# Side-chain changes in a minibinder against an alpha/beta hydrolase

The target was an alpha/beta hydrolase family protein from Candidatus Dojkabacteria.

Target sequence: MFLLPGFSAKNKIWAEQLQNDLQEMGLKIQVQNWRHWDDNSESFKIEAETEAFLGAVNDEEVIVLAKSIGTRLIIELLRKHPDKFNAKQVILMGIPEKHEHYIEVLKSKSNLFQIIQNYQDPYLSYADLVEWLKSNNIDIDVIKGDRNDHDYPYPELLYELCKK

Starting binder sequence: QLDELAEALKSSGSFIMVRRLLKELYEEQAEENGLEDDEDADFKYLAALEDIEDAYFGGGLDDEDLVEVVLDIFSKFLS

Predicted structure:
């Protein structure tokens, strides 16, 4: 399994805690270490981060967990280079905006995806996301998180989604 | 534009309003600089938005300090 976290430094702490929690449950998970976490002068560059991800998965079949900016990265990878990695399952957490590239990929590859969105996520609420997906004829059930923030500390839920 | 963003931050408006204003400003700047299809610019925007979220919800800043931090983050995104 591979985790594509959010951008900020708080997401590094969250990713490490989620990794520890899932490992205690018996799941092995690697975390994408964004280049800007090691060197704060670096910007987020999609080509560099995508290349690092592809190198780390090394042509193996993978389950991807993605949060916020990480959801956008995996969507762009699947849109532009669907043949460059082998996704078994993709779980999206906290889709940060209504970008048309989500619709394009979710329509064509709906069987790959599960979505968790917090009830009142301040970027995009659960209700607004569900309405947006329905208006675009996307048949993916969105799992409602019970939080009102942009944090996704759901190790038990993620374990249950990945276990089968 | 920047004045509307500063006012939204000071009025304790919802982050949804702040995000909408930031998106409008980003789209205007991307168009002015020929970056409408530049993915790196798009991801820089998402990164800036996460830093602004952290400042907005982090607490400990008054409205004027919050405005300064947000404008600083957003100006660096454009450079």
């Amino acid at each position: 399994m591979f985790l594509l976290p959010g951008f900020s430094a708080k997401n590094k702490i969250w990713a490490e805690q989620l990794q520890n929690d899932l490992q205690e449950m018996g799941l092995k998970i690697q975390v994408q270490n964004w280049r800007h976490w090691d060197d704060n002068s670096e910007s987020f560059k999609i080509e560099a981060e995508t290349e690092a991800f592809l190198g780390a998965v090394n042509d193996e079949e993978v389950i991807v967990l993605a949060k916020s900016i990480g959801t956008r990265l995996i969507i762009e990878l699947l849109r532009k280079h669907p043949d460059k990695f082998n996704a078994k399952q993709v779980i999206l957490m906290g889709i940060p905006e209504k970008h048309e590239h989500y619709i394009e990929v979710l329509k064509s590859k709906s069987n790959l995806f599960q979505i968790i969105q917090n009830y009142q996520d301040p970027y995009l609420s659960y209700a607004d996301l569900v309405e947006w997906l329905k208006s675009n004829n996307i048949d993916i059930d969105v799992i409602k998180g019970d939080r009102n923030d942009h944090d996704y500390p759901y190790p038990e839920l993620l374990y249950e989604l990945c276990k089968k | 534009q920047l004045d509307e963003l500063a006012e939204a931050l000071k009025s304790s408006g919802s982050f949804i309003m702040v995000r909408r204003l930031l998106k409008e400003l980003y789209e205007e700047q991307a168009e002015e600089n020929g970056l409408e299809d530049d993915e790196d610019a798009d991801f820089k925007y998402l990164a800036a938005l996460e830093d602004i979220e952290d400042a907005y919800f982090g607490g400990g800043l008054d409205d004027e300090d919050l405005v300064e931090v947000v404008l600083d983050i957003f100006s660096k995104f454009l450079s």

All structures and binding effects below came from computation, not measurement.

## 1. D40E and E53Q

In the binder's second helix, Asp40 touched target Lys45 and hydrogen-bonded to the Ile46 backbone, while Glu53 hydrogen-bonded to target Tyr123 and touched His150. With D40E and E53Q, predicted binding deteriorated sharply relative to the starting design, which remained the running best. No reliable complex emerged, so the added length and the lost charge could not be judged separately.

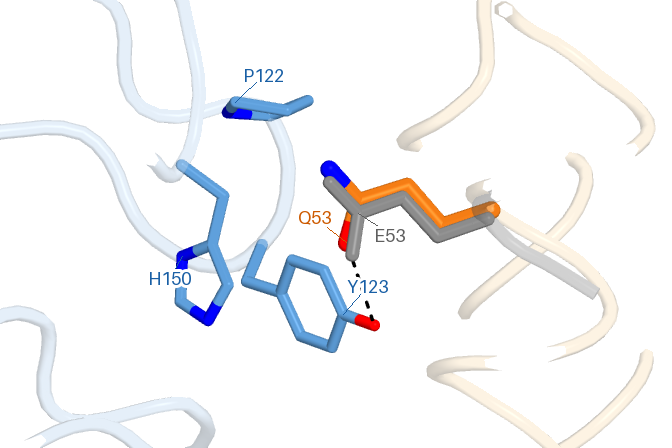
E53Q beside target Pro122, Tyr123 and His150, with the old side chain gray, the new orange and the target blue. Each close-up shows one of several predicted models, with close polar atoms joined by dashes; some don't hold up in repeat predictions, and the text doesn't count them.

## 2. I16K, R19H and D51G

In the binder's first helix, Ile16 grazed target Pro122 and Arg19 hydrogen-bonded to the target's Tyr123 backbone; binder Asp51 grazed target Phe7 and Ser8. Taken together, I16K, R19H and D51G appeared to disfavor computed binding and were dropped. Lys16 only brushed target Asp128, and Gly51 held no contact. His19 lost the hydrogen bond, probably because histidine lacks arginine's reach.

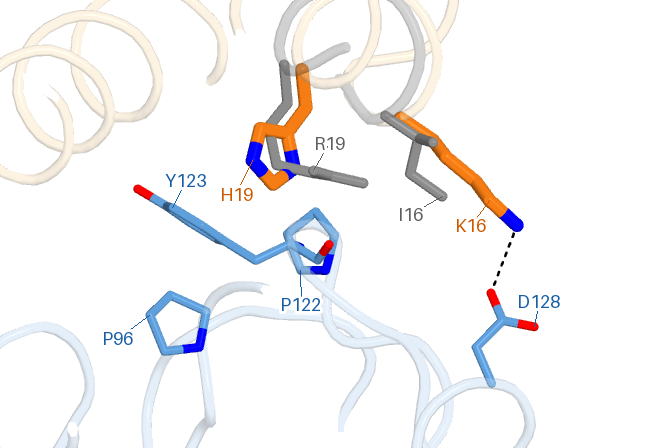
R19H and I16K near target Pro96, Pro122, Tyr123 and Asp128.

## 3. F15W, I16F and L49I

Binder Phe15 rested on target Pro122 and Tyr123, Ile16 grazed Pro122, and binder Leu49 met Tyr123 through packing and a backbone hydrogen bond. With F15W, I16F and L49I, affinity was expected to fall steeply, and the set was discarded. The binder could not be placed reliably; larger rings and altered branching may have crowded this target loop.

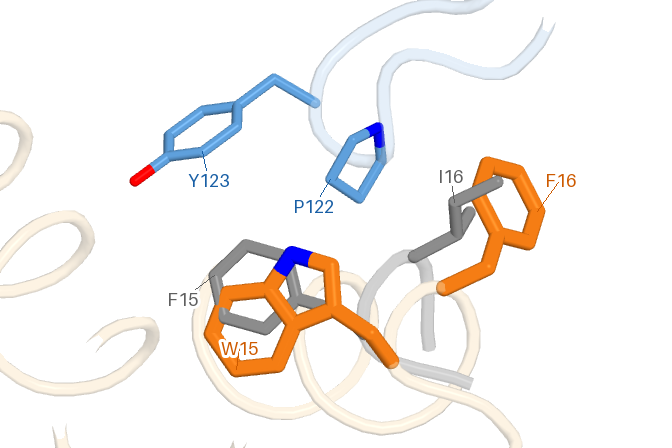
F15W and I16F beside target Pro122 and Tyr123.

## 4. D40S and D54I

Binder Asp40 bonded to the target's Ile46 backbone, and binder Asp54 hydrogen-bonded to target Ser8 beside Lys10. For D40S with D54I, modelled binding deteriorated greatly, and the running best stood. The binding mode became uncertain. Isoleucine cannot replace Asp54's side-chain hydrogen bond, though either change could have been responsible.

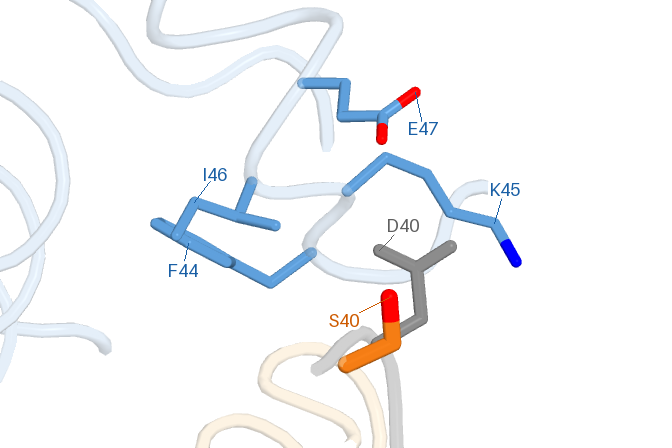
D40S near target Phe44, Lys45, Ile46 and Glu47.

## 5. E39M, E50Y and E53A

Binder Glu39 formed salt bridges with target Arg79 and Lys80 but lay near like-charged Glu76. Binder Glu50 hydrogen-bonded to target Asn11, Ser68 and the Phe7 and Ser8 backbone, and binder Glu53 to Tyr123. As a group, E39M, E50Y and E53A appeared to disfavor predicted binding and were not kept. Met39 lay against target Ile46 and Glu76, Tyr50 against Phe7, Ile69 and Tyr123, and Ala53 against Tyr123. Packing probably compensated poorly for the lost polar bonds.

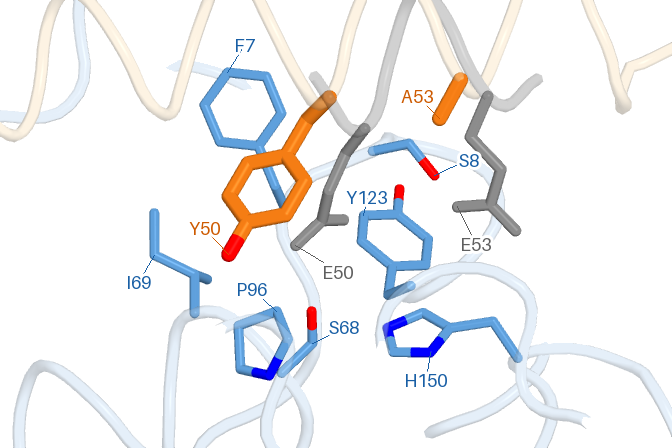
E50Y and E53A among target Phe7, Ser68, Ile69, Tyr123 and His150.

## 6. E39R and D54E

Binder Glu39 paired with target Arg79 and Lys80, and binder Asp54 bonded to target Ser8. Given E39R and D54E, affinity was predicted to drop markedly, so both were abandoned. No trustworthy arrangement was found. Arginine may have been repelled by the basic pair, or the longer glutamate may have overshot Ser8.

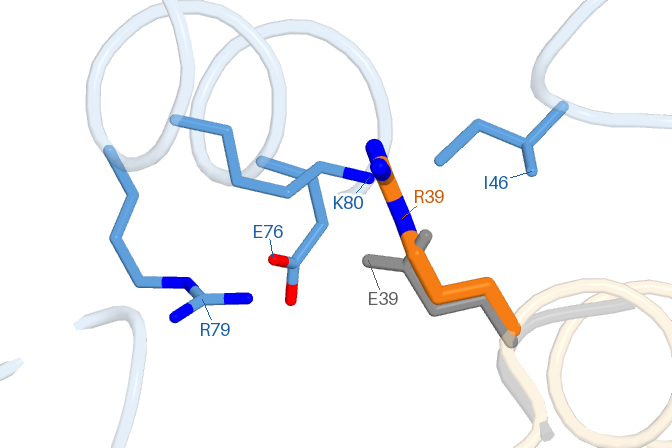
E39R near target Ile46, Glu76, Arg79 and Lys80.

## 7. E39V and Y56I

Binder Glu39 sat between the target's basic pair and acidic Glu76, whereas binder Tyr56 had no persistent contact. With E39V and Y56I, predicted binding improved, giving a new running best. Val39 touched target Glu76, and Ile56 stayed clear of the target. Binder Arg19 gained a hydrogen bond to the target's Pro122 backbone and binder Leu46 reached Pro96, although binder Asp40 lost its hydrogen bond. A compact, neutral residue may have relieved repulsion from Glu76, but the credit could not be divided.

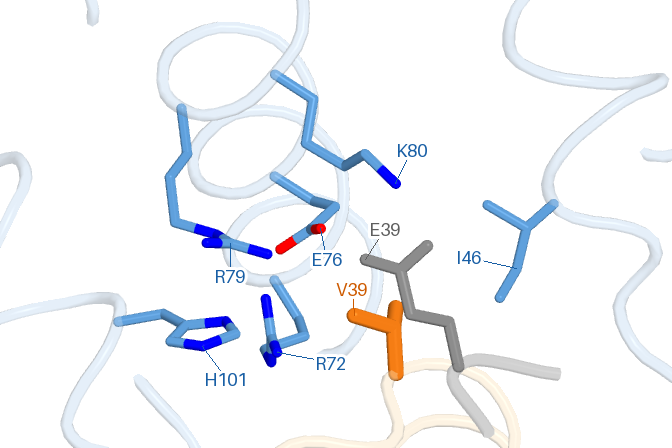
E39V near target Ile46, Glu76, Arg79 and Lys80.

## 8. F43L and E50R

Binder Phe43 nestled among target Phe44, Ile46, Ile69, Arg72 and Leu73, while binder Glu50 bonded around target Ser8 and Ser68. Together, F43L and E50R appeared to disfavor computed binding strongly and were rejected. The complex could not be modelled with confidence. Leucine may have underfilled the hydrophobic patch, and arginine supplies hydrogen-bond donors where the site seemed to need acceptors.

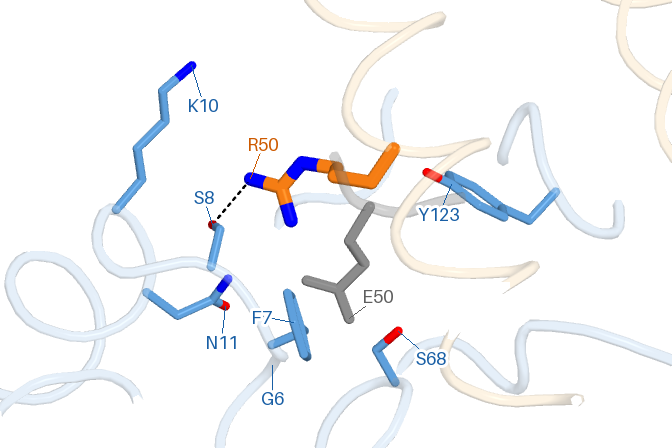
E50R near target Phe7, Ser8, Lys10, Asn11 and Ser68.

## 9. F77H

Phe77, in the binder's third helix, had no lasting target contact. With F77H, affinity was expected to increase, and this variant became the running best. His77 settled against target Phe7, as did binder Asp51, while binder Ile16 engaged target Pro122 and binder Val39 engaged Ile46. The smaller, more polar ring may have let the helices seat more closely.

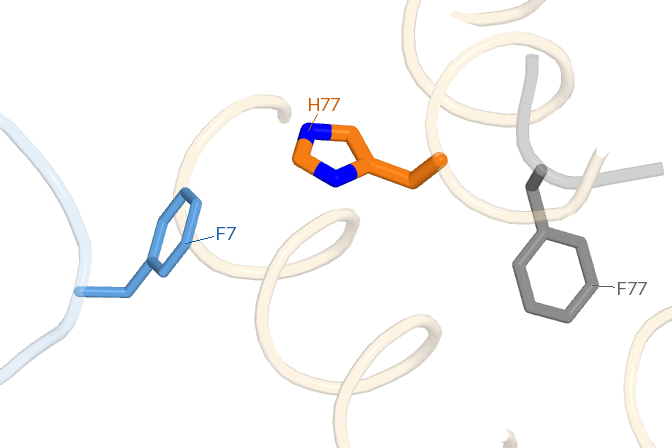
F77H beside target Phe7.

## 10. S14Q, A30V and S75E

Binder Ser14 and Ala30, in the first helix, and Ser75, in the third, made no steady contact with the target. For S14Q, A30V and S75E, modelled binding improved, and all three joined the running best. The new residues also stayed off the interface, although binder Glu50 gained a backbone hydrogen bond to target Tyr123. Their contacts did not explain the gain.

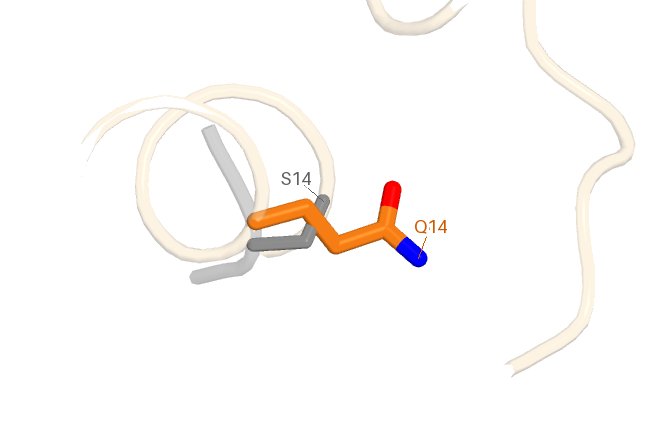
S14Q, with no target residue near enough to be drawn.

## 11. S12E, D42N and E50V

Binder Ser12 grazed target Pro122, and binder Asp42 formed a salt bridge with target Arg72 and a hydrogen bond with His99. Binder Glu50's network now included the target's Ile69 backbone. Collectively, S12E, D42N and E50V appeared to disfavor predicted binding heavily and were set aside. No dependable placement remained, plausibly because asparagine cannot form the salt bridge and valine has no polar group for the network.

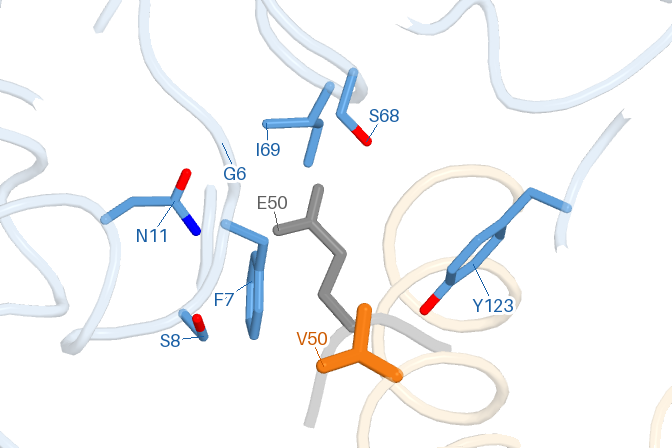
E50V among target Phe7, Ser8, Asn11, Ser68 and Ile69.

## 12. A47W, E50L and D54S

Binder Ala47 touched target Phe7, Glu50 held its polar network, and Asp54 now paired with target Lys10 as well as Ser8. Given A47W, E50L and D54S, affinity was predicted to decrease greatly, leaving the running best unchanged. The docking was unresolved; crowding of Phe7 and the loss of both carboxylates were each possible causes.

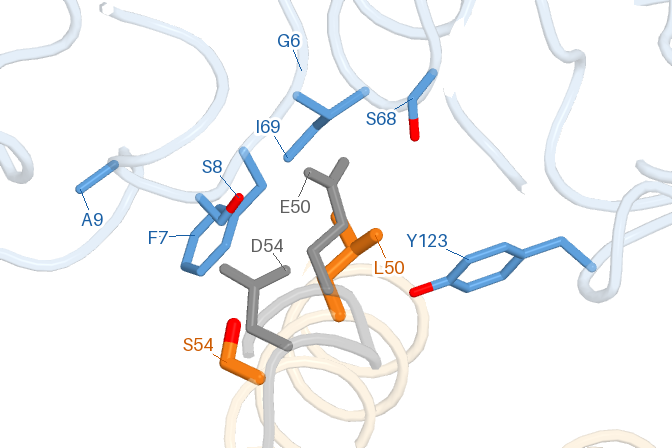
E50L and D54S near target Phe7, Ser8, Ala9 and Ser68.

## 13. L46F

Binder Leu46 fitted against target Ile69, Arg72, Pro96 and Glu97. With L46F, computed binding deteriorated sharply, and leucine was retained. Phe46 kept these partners except Glu97, but binder Ile16 and Asp40 lost their packing, and binder Glu50 its backbone bond to target Tyr123. The bulkier ring probably displaced the binder.

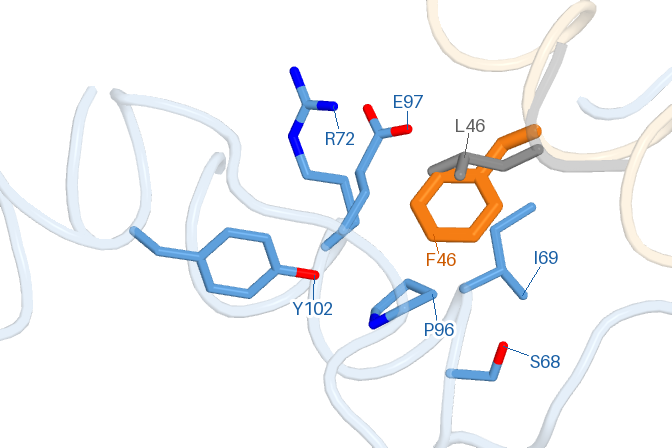
L46F among target Ile69, Arg72, Pro96 and Glu97.

## 14. F43H

Binder Phe43 covered target Phe44, Ile46, Ile69, Arg72, Leu73 and Glu76. Taken on its own, F43H appeared to disfavor predicted binding strongly and was not adopted. No credible complex was obtained, suggesting that a smaller, polar ring was a poor match for this largely hydrophobic patch.

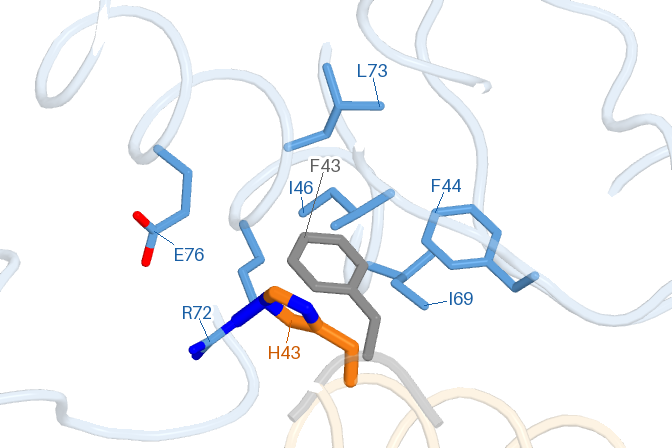
F43H among target Phe44, Ile46, Ile69, Arg72 and Leu73.

## 15. D40W, F43I and E53Y

Binder Asp40 touched target Ile46, and binder Phe43 filled the adjoining patch. Binder Glu53 now formed a salt bridge with target Lys10 alongside its Tyr123 hydrogen bond, despite nearby Asp151. With D40W, F43I and E53Y, affinity was expected to fall considerably, and none was kept. Trp40 lay on target Phe44 and Lys45, and Ile43 missed Leu73 and Glu76. Tyr53 bonded to the target's His150 backbone but lost the Lys10 and Tyr123 bonds. The new contacts apparently could not offset these losses.

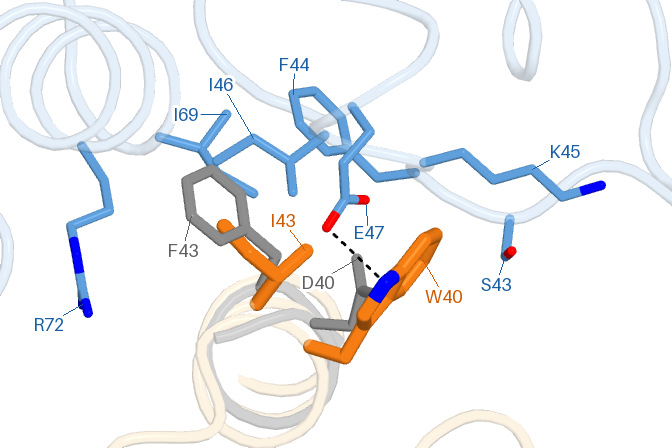
F43I and D40W near target Phe44, Lys45, Ile46, Ile69 and Arg72.

## 16. Q1M and E53G

Gln1, at the binder's terminus, lay away from the target, whereas binder Glu53 linked target Lys10, Tyr123 and His150. For Q1M with E53G, modelled binding deteriorated greatly, and the running best was retained. Met1 made no contact, and Gly53 only skimmed Tyr123. Glycine was the likelier cause, since it removed the polar bonds and tends to destabilize helices.

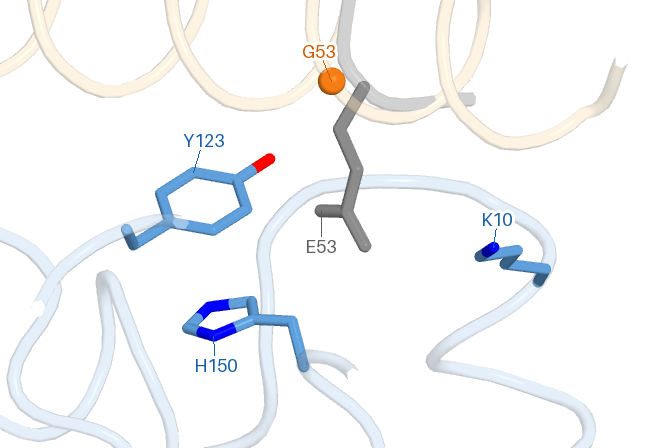
E53G near target Lys10, Tyr123 and His150.

## 17. Y45K

Binder Tyr45 lightly touched target Glu97. By itself, Y45K appeared to disfavor computed binding strongly and was discarded. Lys45 gained a salt bridge with Glu97, but binder Val39 lost target Ile46 and Glu76, and binder Asp40 shifted from Ile46 to the target's own Lys45. The new ion pair may have pulled the helix off its seat, or tyrosine may have supported the binder's fold.

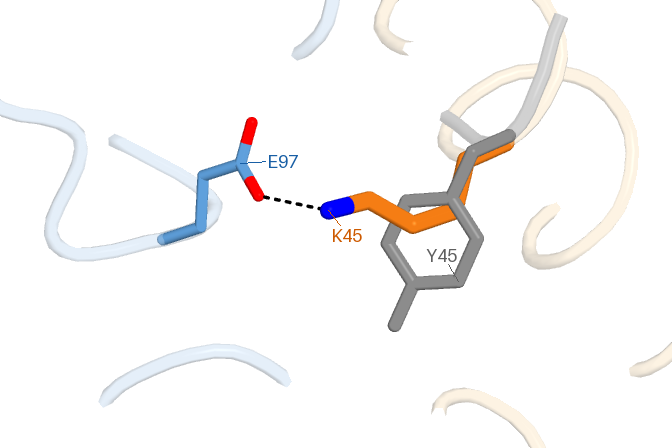
Y45K beside target Glu97.

## 18. V39W and E53F

Binder Val39 touched target Ile46 and Glu76, and binder Glu53 bonded to target Lys10 and Tyr123. Given V39W and E53F, affinity was predicted to decrease steeply, and neither was carried forward. Trp39 additionally reached target Lys80, but Phe53 kept only packing against Tyr123, and binder Phe15 and Leu49 lost interactions with that tyrosine. Extra bulk probably could not replace the polar anchoring.

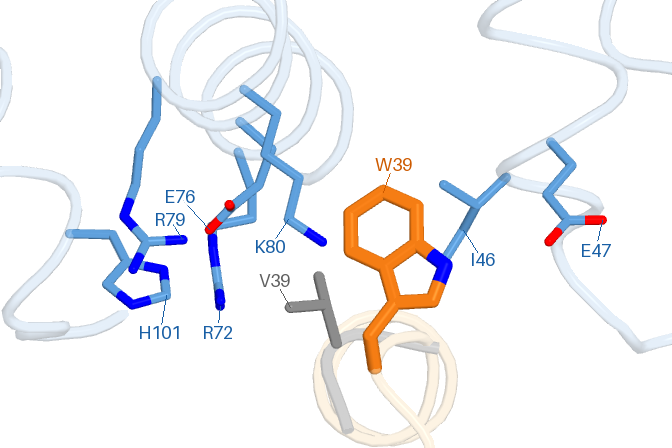
V39W near target Ile46, Glu76, Arg79 and Lys80.

## The final design and what the target favored

The overall best design came from step 10 and carried S14Q, A30V, E39V, Y56I, S75E and F77H. It was predicted to bind far better than the start, with a confidently modelled interface.

Final binder sequence: QLDELAEALKSSGQFIMVRRLLKELYEEQVEENGLEDDVDADFKYLAALEDIEDAIFGGGLDDEDLVEVVLDIFEKHLS

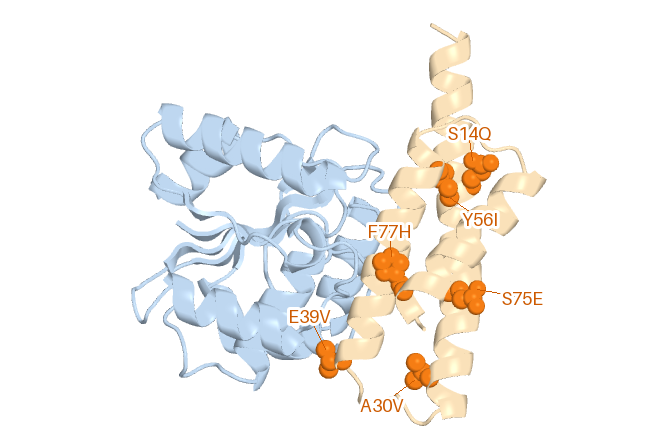
The final complex, with the target pale blue, the binder pale orange and the changed side chains as orange spheres.

The predictions favored a second helix with a closely fitted hydrophobic section: phenylalanine at binder position 43 over target Phe44, Ile46, Ile69 and Leu73, and leucine at 46 between target Ile69 and Pro96. Single changes supported both choices.

They also favored carboxylates at binder position 42, facing target Arg72; at 50, near Ser8, Asn11 and Ser68; and at 53 and 54, by Lys10. Every variant that replaced one fared worse, though always with other changes present. Binder Phe15, Arg19 and Leu49 held the target's Pro122–Tyr123 loop, and binder Lys23 paired with target Glu97. At the margins, the predictions preferred histidine at binder position 77, beside target Phe7, and, less certainly, a compact neutral residue at 39.

The predictions argued against enlarging Leu46, making Phe43 smaller or polar, trading the acidic anchors for hydrophobic groups, and adding a salt bridge at the expense of existing packing.